# Mutating a minibinder against a bacterial protein-tyrosine-phosphatase

The target is a protein-tyrosine-phosphatase from Gammaproteobacteria.

Target sequence: MFQKILVVCTGNICRSPVGAAFLTSHLPGRAIASAGLAACIGRPVDPAARSLAERDGLRVDDHLARQLTPELVHNHQLILVMGRAQRDGVVQMVPESWGKTMLFGKWLGDCEIEDPYRQSVEVFARTHEQLKAAATAWAARLE

Starting binder: MELSPEERAFVDDNAFFFAGQSPIFKQFEDDMTPEEKAIFDRLKAKSEELGGPKAFVAFLRRLRQ

Here is the predicted structure of the unmutated complex.
Amino acid sequence: MFQKILVVCTGNICRSPVGAAFLTSHLPGRAIASAGLAACIGRPVDPAARSLAERDGLRVDDHLARQLTPELVHNHQLILVMGRAQRDGVVQMVPESWGKTMLFGKWLGDCEIEDPYRQSVEVFARTHEQLKAAATAWAARLE
Amino acid sequence: MELSPEERAFVDDNAFFFAGQSPIFKQFEDDMTPEEKAIFDRLKAKSEELGGPKAFVAFLRRLRQ
Repeated sequence: MFQKILVVCTGNICRSPVGAAFLTSHLPGRAIASAGLAACIGRPVDPAARSLAERDGLRVDDHLARQLTPELVHNHQLILVMGRAQRDGVVQMVPESWGKTMLFGKWLGDCEIEDPYRQSVEVFARTHEQLKAAATAWAARLE
Repeated sequence: MELSPEERAFVDDNAFFFAGQSPIFKQFEDDMTPEEKAIFDRLKAKSEELGGPKAFVAFLRRLRQ
């Protein structure tokens, strides 16, 4: 059973906080957190991502973006990234993490989850649905 | 020993399974397409050739260098 899970994207404002919130809703007894490879440190979840998350009953109001560190990677048992470039970034930072770093979209055919930052409402909506489906699939396998 | 590009990509996309061997990923094998199963079987054979899962993990970690 994976107790400590870290969800990683680039900015930590559009994707990983929402993905972490979805996973937490499925696995409320776990320690599920998020961070960014190039975080918009201190910023809340992007307003468009927040609106979509709230429609699904997620609470993301307390989130403040934070930078991914080697310590965060070491302290979590499973690292979930949005794309292969981010996987490579995590493994470059902490080579030991390759065996615990997986795509968030693994169970959606190894789907990479698109960065909606500064994109249209349609891109935010598509990304949101991908995060929702991916988190459901992960939760079913982590239970 | 060498991995084909196809084998290398499969390992990288499924690293947790190869490195950790967790029961929670039992569905992983059940969900493989025939193409994925073929790659997996070749990697399993290479693991046996190297002396089993521990030796294979050590080999895979060196490939990331």

All structures and effects described here were computed with a structural model and, though plausible, remain unverified by measurement.

## 1. N14R, A15E and L60Y

With N14R, A15E and L60Y, the binder was predicted to bind far worse than the starting design, which remained the reference. Binder Asn14 had hydrogen-bonded to target Lys106, while Ala15 in helix 1 and Leu60 in helix 4 lay against target Trp98. The mutant could not be placed reliably. Arginine may have repelled the lysine, or the larger side chains may have crowded Trp98.

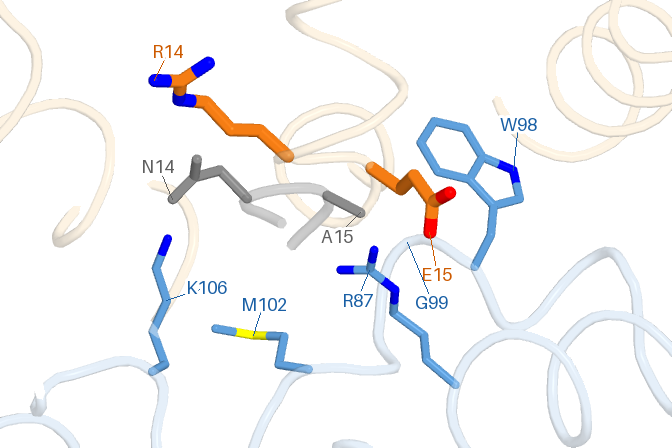
A15E and N14R near target Trp98 and Lys106, with old side chains in gray, new ones in orange and target residues in blue. Each close-up shows one of several predicted models, with close polar atoms joined by dashes; the description keeps to bonds found in a majority of the models.

## 2. F28W and R64Y

The pair F28W and R64Y came out far ahead in the prediction and became the reference. In binder helix 2, Phe28 had only grazed target Lys106 and Trp107, whereas the larger tryptophan rested against Trp107. In helix 4, Tyr64 kept the arginine's contact with target Trp98 but gave up its salt bridge to Asp88. Binder Asp12 also gained a salt bridge to target Arg87. Added aromatic contact plausibly helped, though neither mutation was made alone.

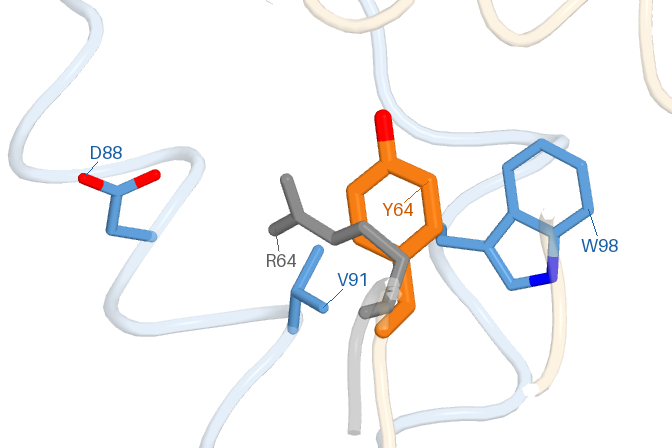
R64Y with target Asp88, Val91 and Trp98.

## 3. A15S, F16M and L60V

A15S, F16M and L60V together were predicted to be beneficial and were carried forward. The hydroxyl of binder Ser15 allowed hydrogen bonds to the backbone of target Trp98 and Thr101. Flexible Met16 retained the phenylalanine's contacts with target Phe2, Leu78 and Met102 and also reached Trp138. Val60, like the leucine, touched Trp98.

Elsewhere, binder Val11 met target Trp98, binder Tyr64 reached target Val91, and binder Asp12 traded its Arg87 salt bridge for a hydrogen bond to Trp98.

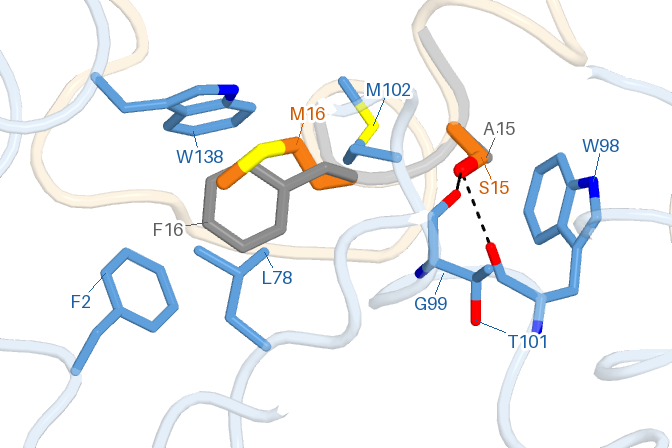
F16M and A15S among target Phe2, Leu78, Trp98, Thr101, Met102 and Trp138.

## 4. M16F

The reversion M16F was predicted to be strongly deleterious. Of the hydrophobic pocket that methionine had occupied, phenylalanine touched only target Met102, and the binder's Pro23–Ile24 loop lost contact with the target's N-terminus. This single change showed that methionine mattered in the reference, probably because a slender chain fitted where a rigid ring could not.

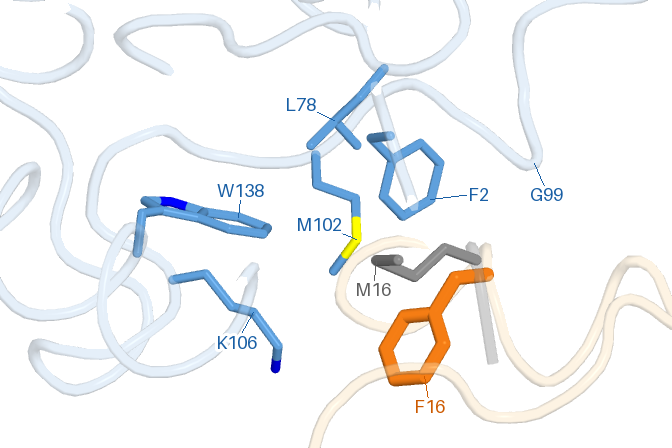
M16F with target Phe2, Leu78, Met102 and Trp138.

## 5. Y64E

Y64E was predicted to be neutral, and the reference kept tyrosine. The ring had touched target Val91 and Trp98, whereas glutamate made no lasting contact. The binder's Met16 also lost target Trp138, and its Val60 lost Trp98. The contacts did not explain why these losses cost so little.

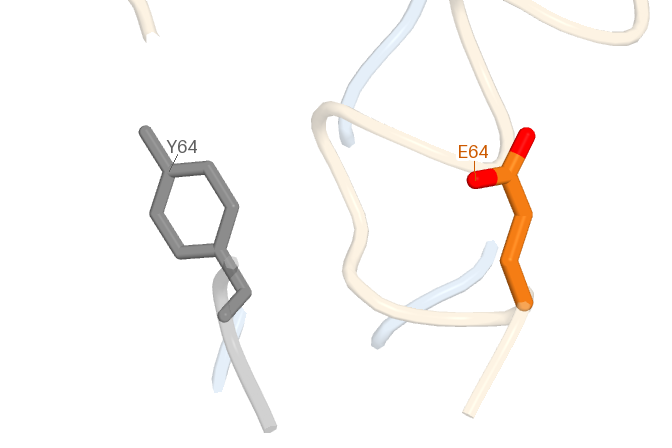
Y64E, with the old binder superimposed on the new pose.

## 6. N14Y and M16L

Combining N14Y with M16L gave a design predicted to bind much worse. Binder Tyr14 preserved the hydrogen bond to target Lys106 and also leaned against it. Leu16 touched target Phe2, Leu78 and Met102 but missed Trp138, and the binder's loop lost contacts with target Met1, Phe2 and Arg141. Leucine's shorter, branched chain may have fitted poorly, although Tyr14 could also have been responsible.

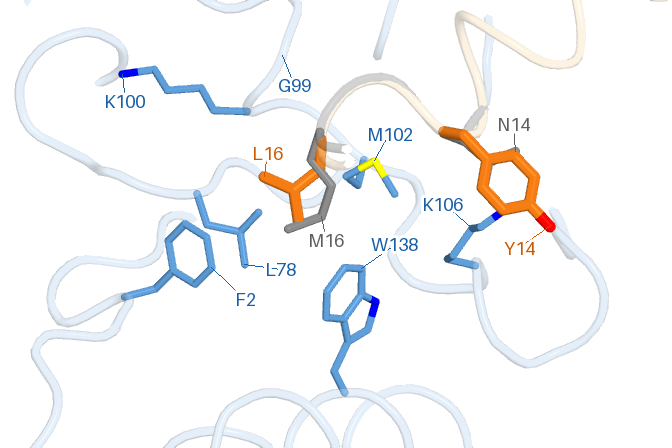
M16L and N14Y near target Phe2, Leu78, Met102, Lys106 and Trp138.

## 7. D12S, S15T and Q27S

The design carrying D12S, S15T and Q27S fell far behind in the prediction. Binder Ser12 kept a backbone hydrogen bond to target Arg87 but lacked the aspartate's bond to Trp98. Thr15 reproduced the serine's contacts, and position 27 still only brushed target Arg141. However, binder Met16 lost target Trp138, and binder Pro23 left target Met1 and Phe2, although Ile24 gained Phe2. Threonine's extra methyl group may have shifted the helix, but its effect was not isolated.

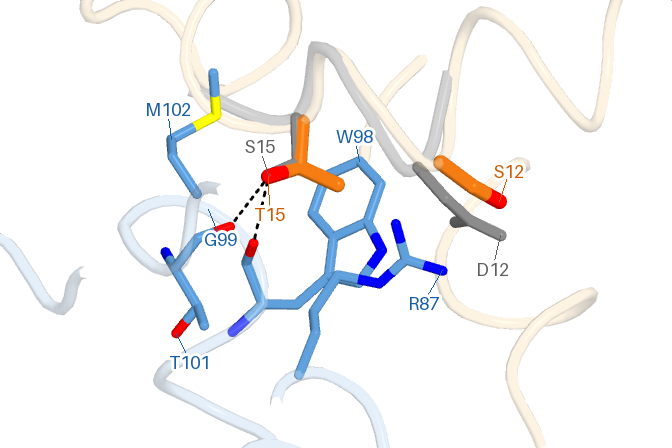
S15T and D12S beside target Arg87, Trp98 and Thr101.

## 8. Y64I

Predicted binding was essentially unchanged by Y64I, which was not adopted. Isoleucine maintained contact with target Trp98 but not Val91. Since glutamate had also been tolerated, binder position 64 appeared undemanding, hinting that the gain in design 2 owed more to Trp28.

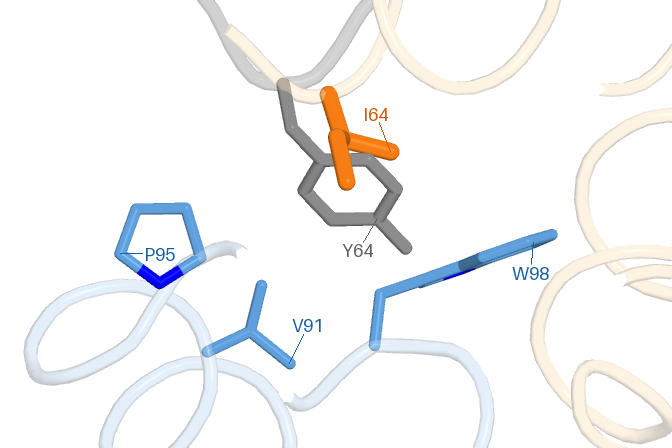
Y64I with target Val91, Pro95 and Trp98.

## 9. M16R and Q27E

M16R with Q27E was predicted to be highly deleterious, and the model found no dependable binding arrangement. Binder Met16 had sat among hydrophobic target side chains, while Gln27 had only skimmed target Arg141. The cost of burying arginine's charge in that pocket was the likelier cause.

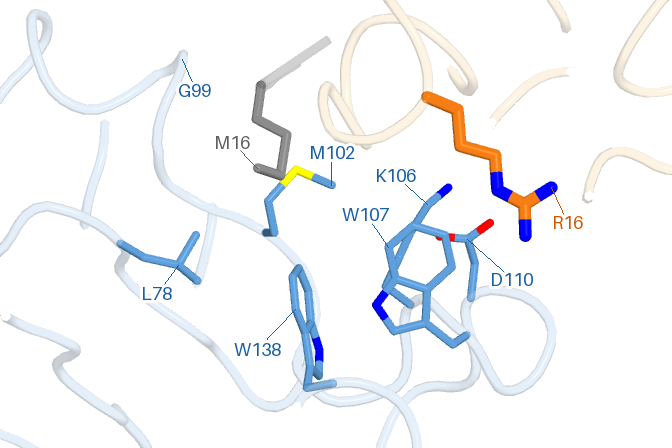
M16R near target Leu78, Met102 and Trp138, with the variant superimposed on the earlier pose.

## 10. D12W, S15Y and M16Y

D12W, S15Y and M16Y produced a binder predicted to bind far worse. No trustworthy complex emerged. The original helix 1 residues had supplied hydrogen bonds around target Trp98 and filled the neighboring pocket, and this close-fitting surface probably lacked room for so many aromatic rings.

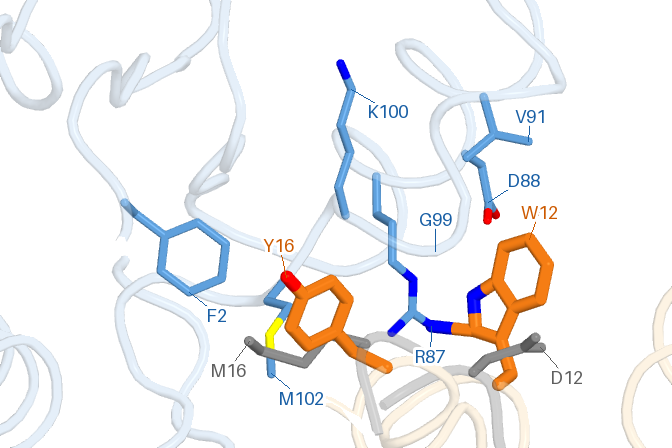
M16Y and D12W near target Phe2, Arg87, Val91 and Met102.

## 11. F18Y, I24V and V60I

F18Y, I24V and V60I came out behind in the prediction. Binder positions 18 and 60 kept their respective glancing and direct contacts with target Trp98. In the loop, the shorter Val24 still met target Arg141 but no longer Met1. The binder also lost its Pro23 contact with target Phe2, its Trp28 contact with Trp107 and its Asp31 salt bridge to Arg141. A new backbone hydrogen bond from binder Asp13 to target Lys106 apparently did not compensate.

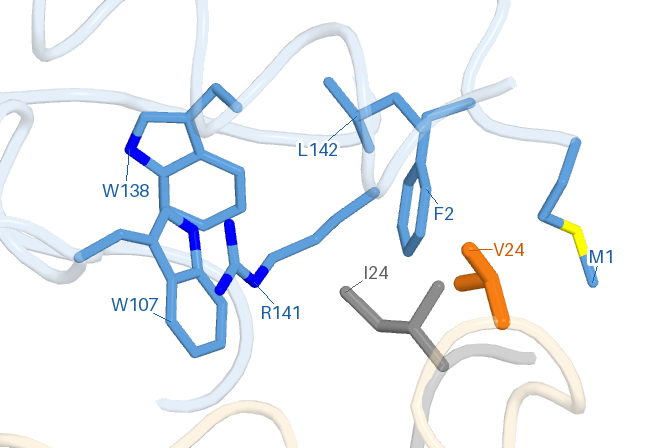
I24V with target Met1, Phe2 and Arg141.

## 12. F18Y, P23L and Y64M

Together, F18Y, P23L and Y64M were predicted to be severely deleterious, leaving the binder's placement uncertain. Binder Phe18 had hardly met target Trp98, and position 64, beside Val91 and Trp98, had tolerated other residues. Suspicion therefore fell on the loss of Pro23, which had touched target Met1 and Phe2 and whose ring may have stiffened the loop.

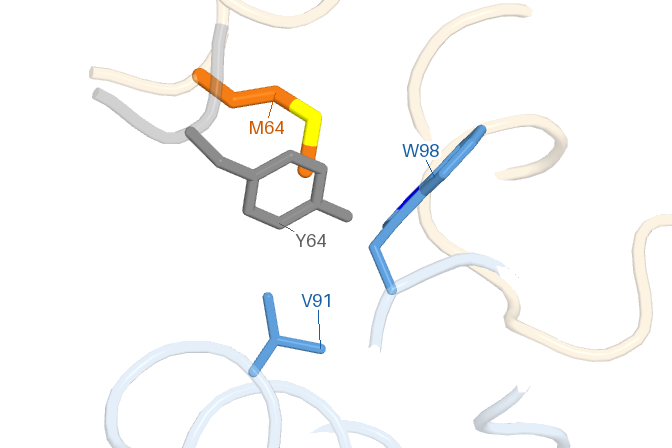
Y64M near target Val91 and Trp98, with the variant superimposed on the earlier pose.

## 13. W28Q

The W28Q mutant was predicted to bind worse. Glutamine still touched target Trp107, but binder Pro23 and Ile24 lost their contacts with the target's N-terminus, while binder Asp13 gained a backbone hydrogen bond to target Lys106. The broad indole ring may have both covered Trp107 better and braced the nearby loop.

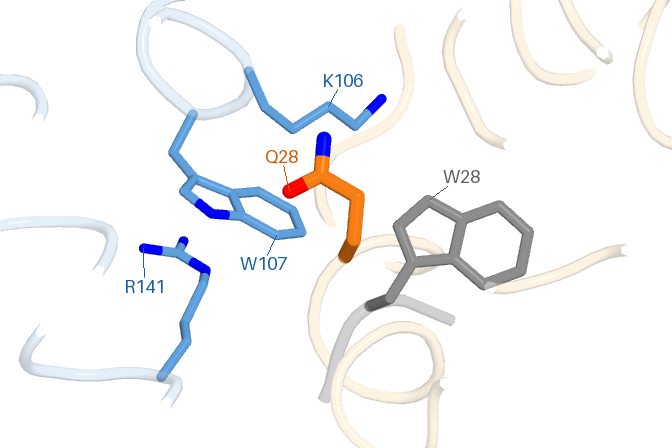
W28Q with target Lys106, Trp107 and Arg141.

## 14. F17W, A19G and I24V

The prediction put F17W, A19G and I24V behind the reference. Binder Phe17 had lain against target Trp107, Ala19 against Trp98 and Gly99, and Ile24 against Met1 and Arg141. Trp17 and Val24 made no stable contacts, and Gly19, lacking a methyl group, only grazed its partners. Binder Ser15 switched a hydrogen bond from target Trp98 to Gly99, and binder Phe18 moved against Trp98, suggesting a shifted, poorer fit.

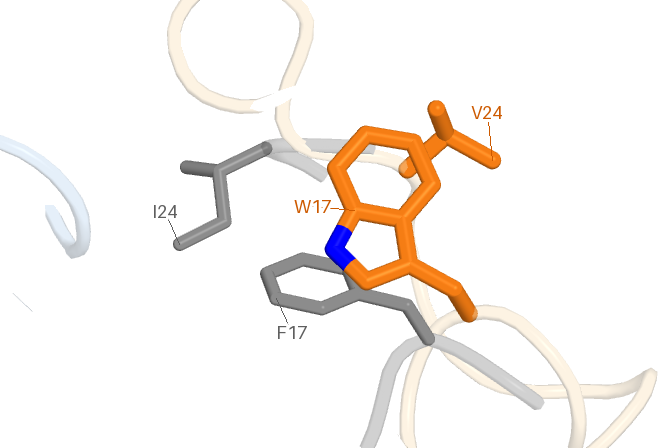
I24V and F17W, with the old binder superimposed on the new pose.

## 15. S15D, A19V and Q27E

With S15D, A19V and Q27E, the design was predicted to bind much worse and had no credible docked position. Aspartate at binder position 15 could not donate serine's hydrogen bonds to the target backbone, and valine may have been too bulky beside target Trp98 and Gly99. The part played by Glu27, near target Arg141, was unresolved.

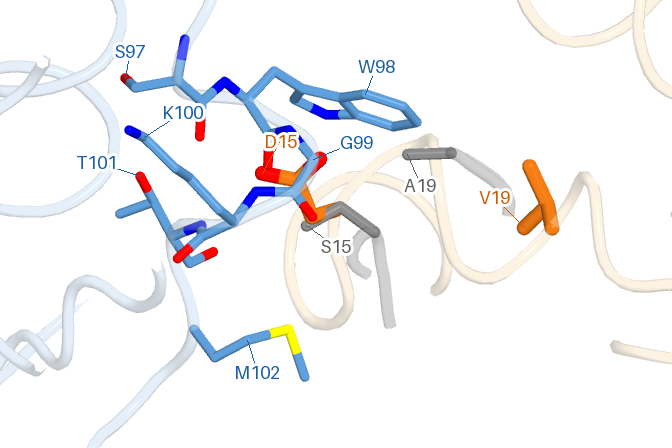
S15D and A19V near target Trp98, Gly99 and Thr101, with the variant superimposed on the earlier pose.

## 16. F25Y

F25Y was predicted to be beneficial and became the reference. Neither residue at this helix 2 position made sustained contact with the target. Binder Val11 and Asp12 lost their contacts with target Trp98, and binder Tyr64 lost Val91. The contacts did not explain the gain, which may have arisen within the binder's fold.

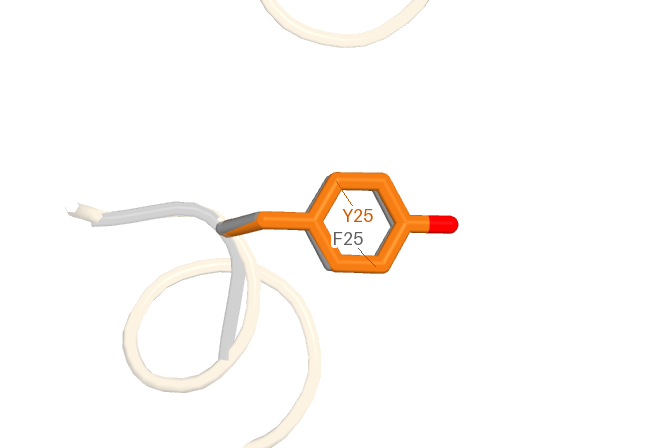
F25Y in the binder, with no target residue close enough to be drawn.

## The final design and the target's preferences

Design 16 was the best overall. It carried A15S, F16M, F25Y, F28W, L60V and R64Y, and was predicted to bind far better than the starting design, with a confidently modelled interface.

Final binder: MELSPEERAFVDDNSMFFAGQSPIYKQWEDDMTPEEKAIFDRLKAKSEELGGPKAFVAFVRRLYQ

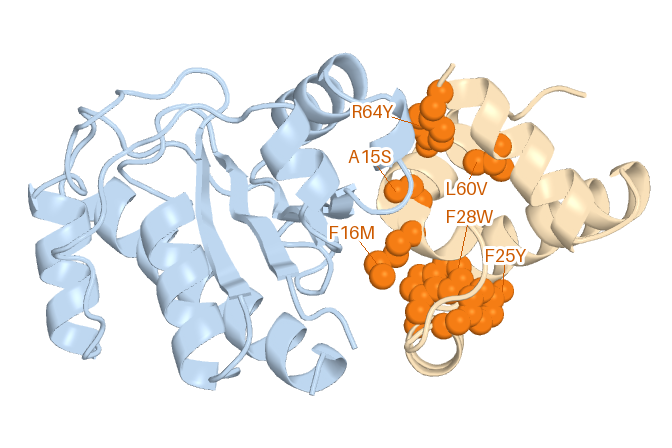
The final complex, with the target in pale blue, the binder in pale orange and the changed side chains as orange spheres.

The predictions favored an interface centered on binder helix 1. Methionine at position 16 suited the target pocket of Phe2, Leu78, Met102 and Trp138, and a small hydrogen-bond donor, Ser15, suited the backbone of target Trp98 and Thr101. Tryptophan at binder position 28 was preferred to glutamine against target Trp107.

Less direct evidence favored keeping binder Phe17 against target Trp107, a small Ala19 beside Gly99, and nonpolar Pro23 and Ile24 at the target's N-terminus. Polar support came from binder Asp12 and Asp13 near target Arg84 and Arg87, from Asn14 at Lys106, and from Asp31 at Arg141. Position 64 was permissive, and Tyr25 helped for reasons that remained unclear.

The predictions argued against phenylalanine at position 16. From combined mutations, they also argued against other replacements of Met16, larger or charged residues at position 15, and changes to Pro23 or Ile24.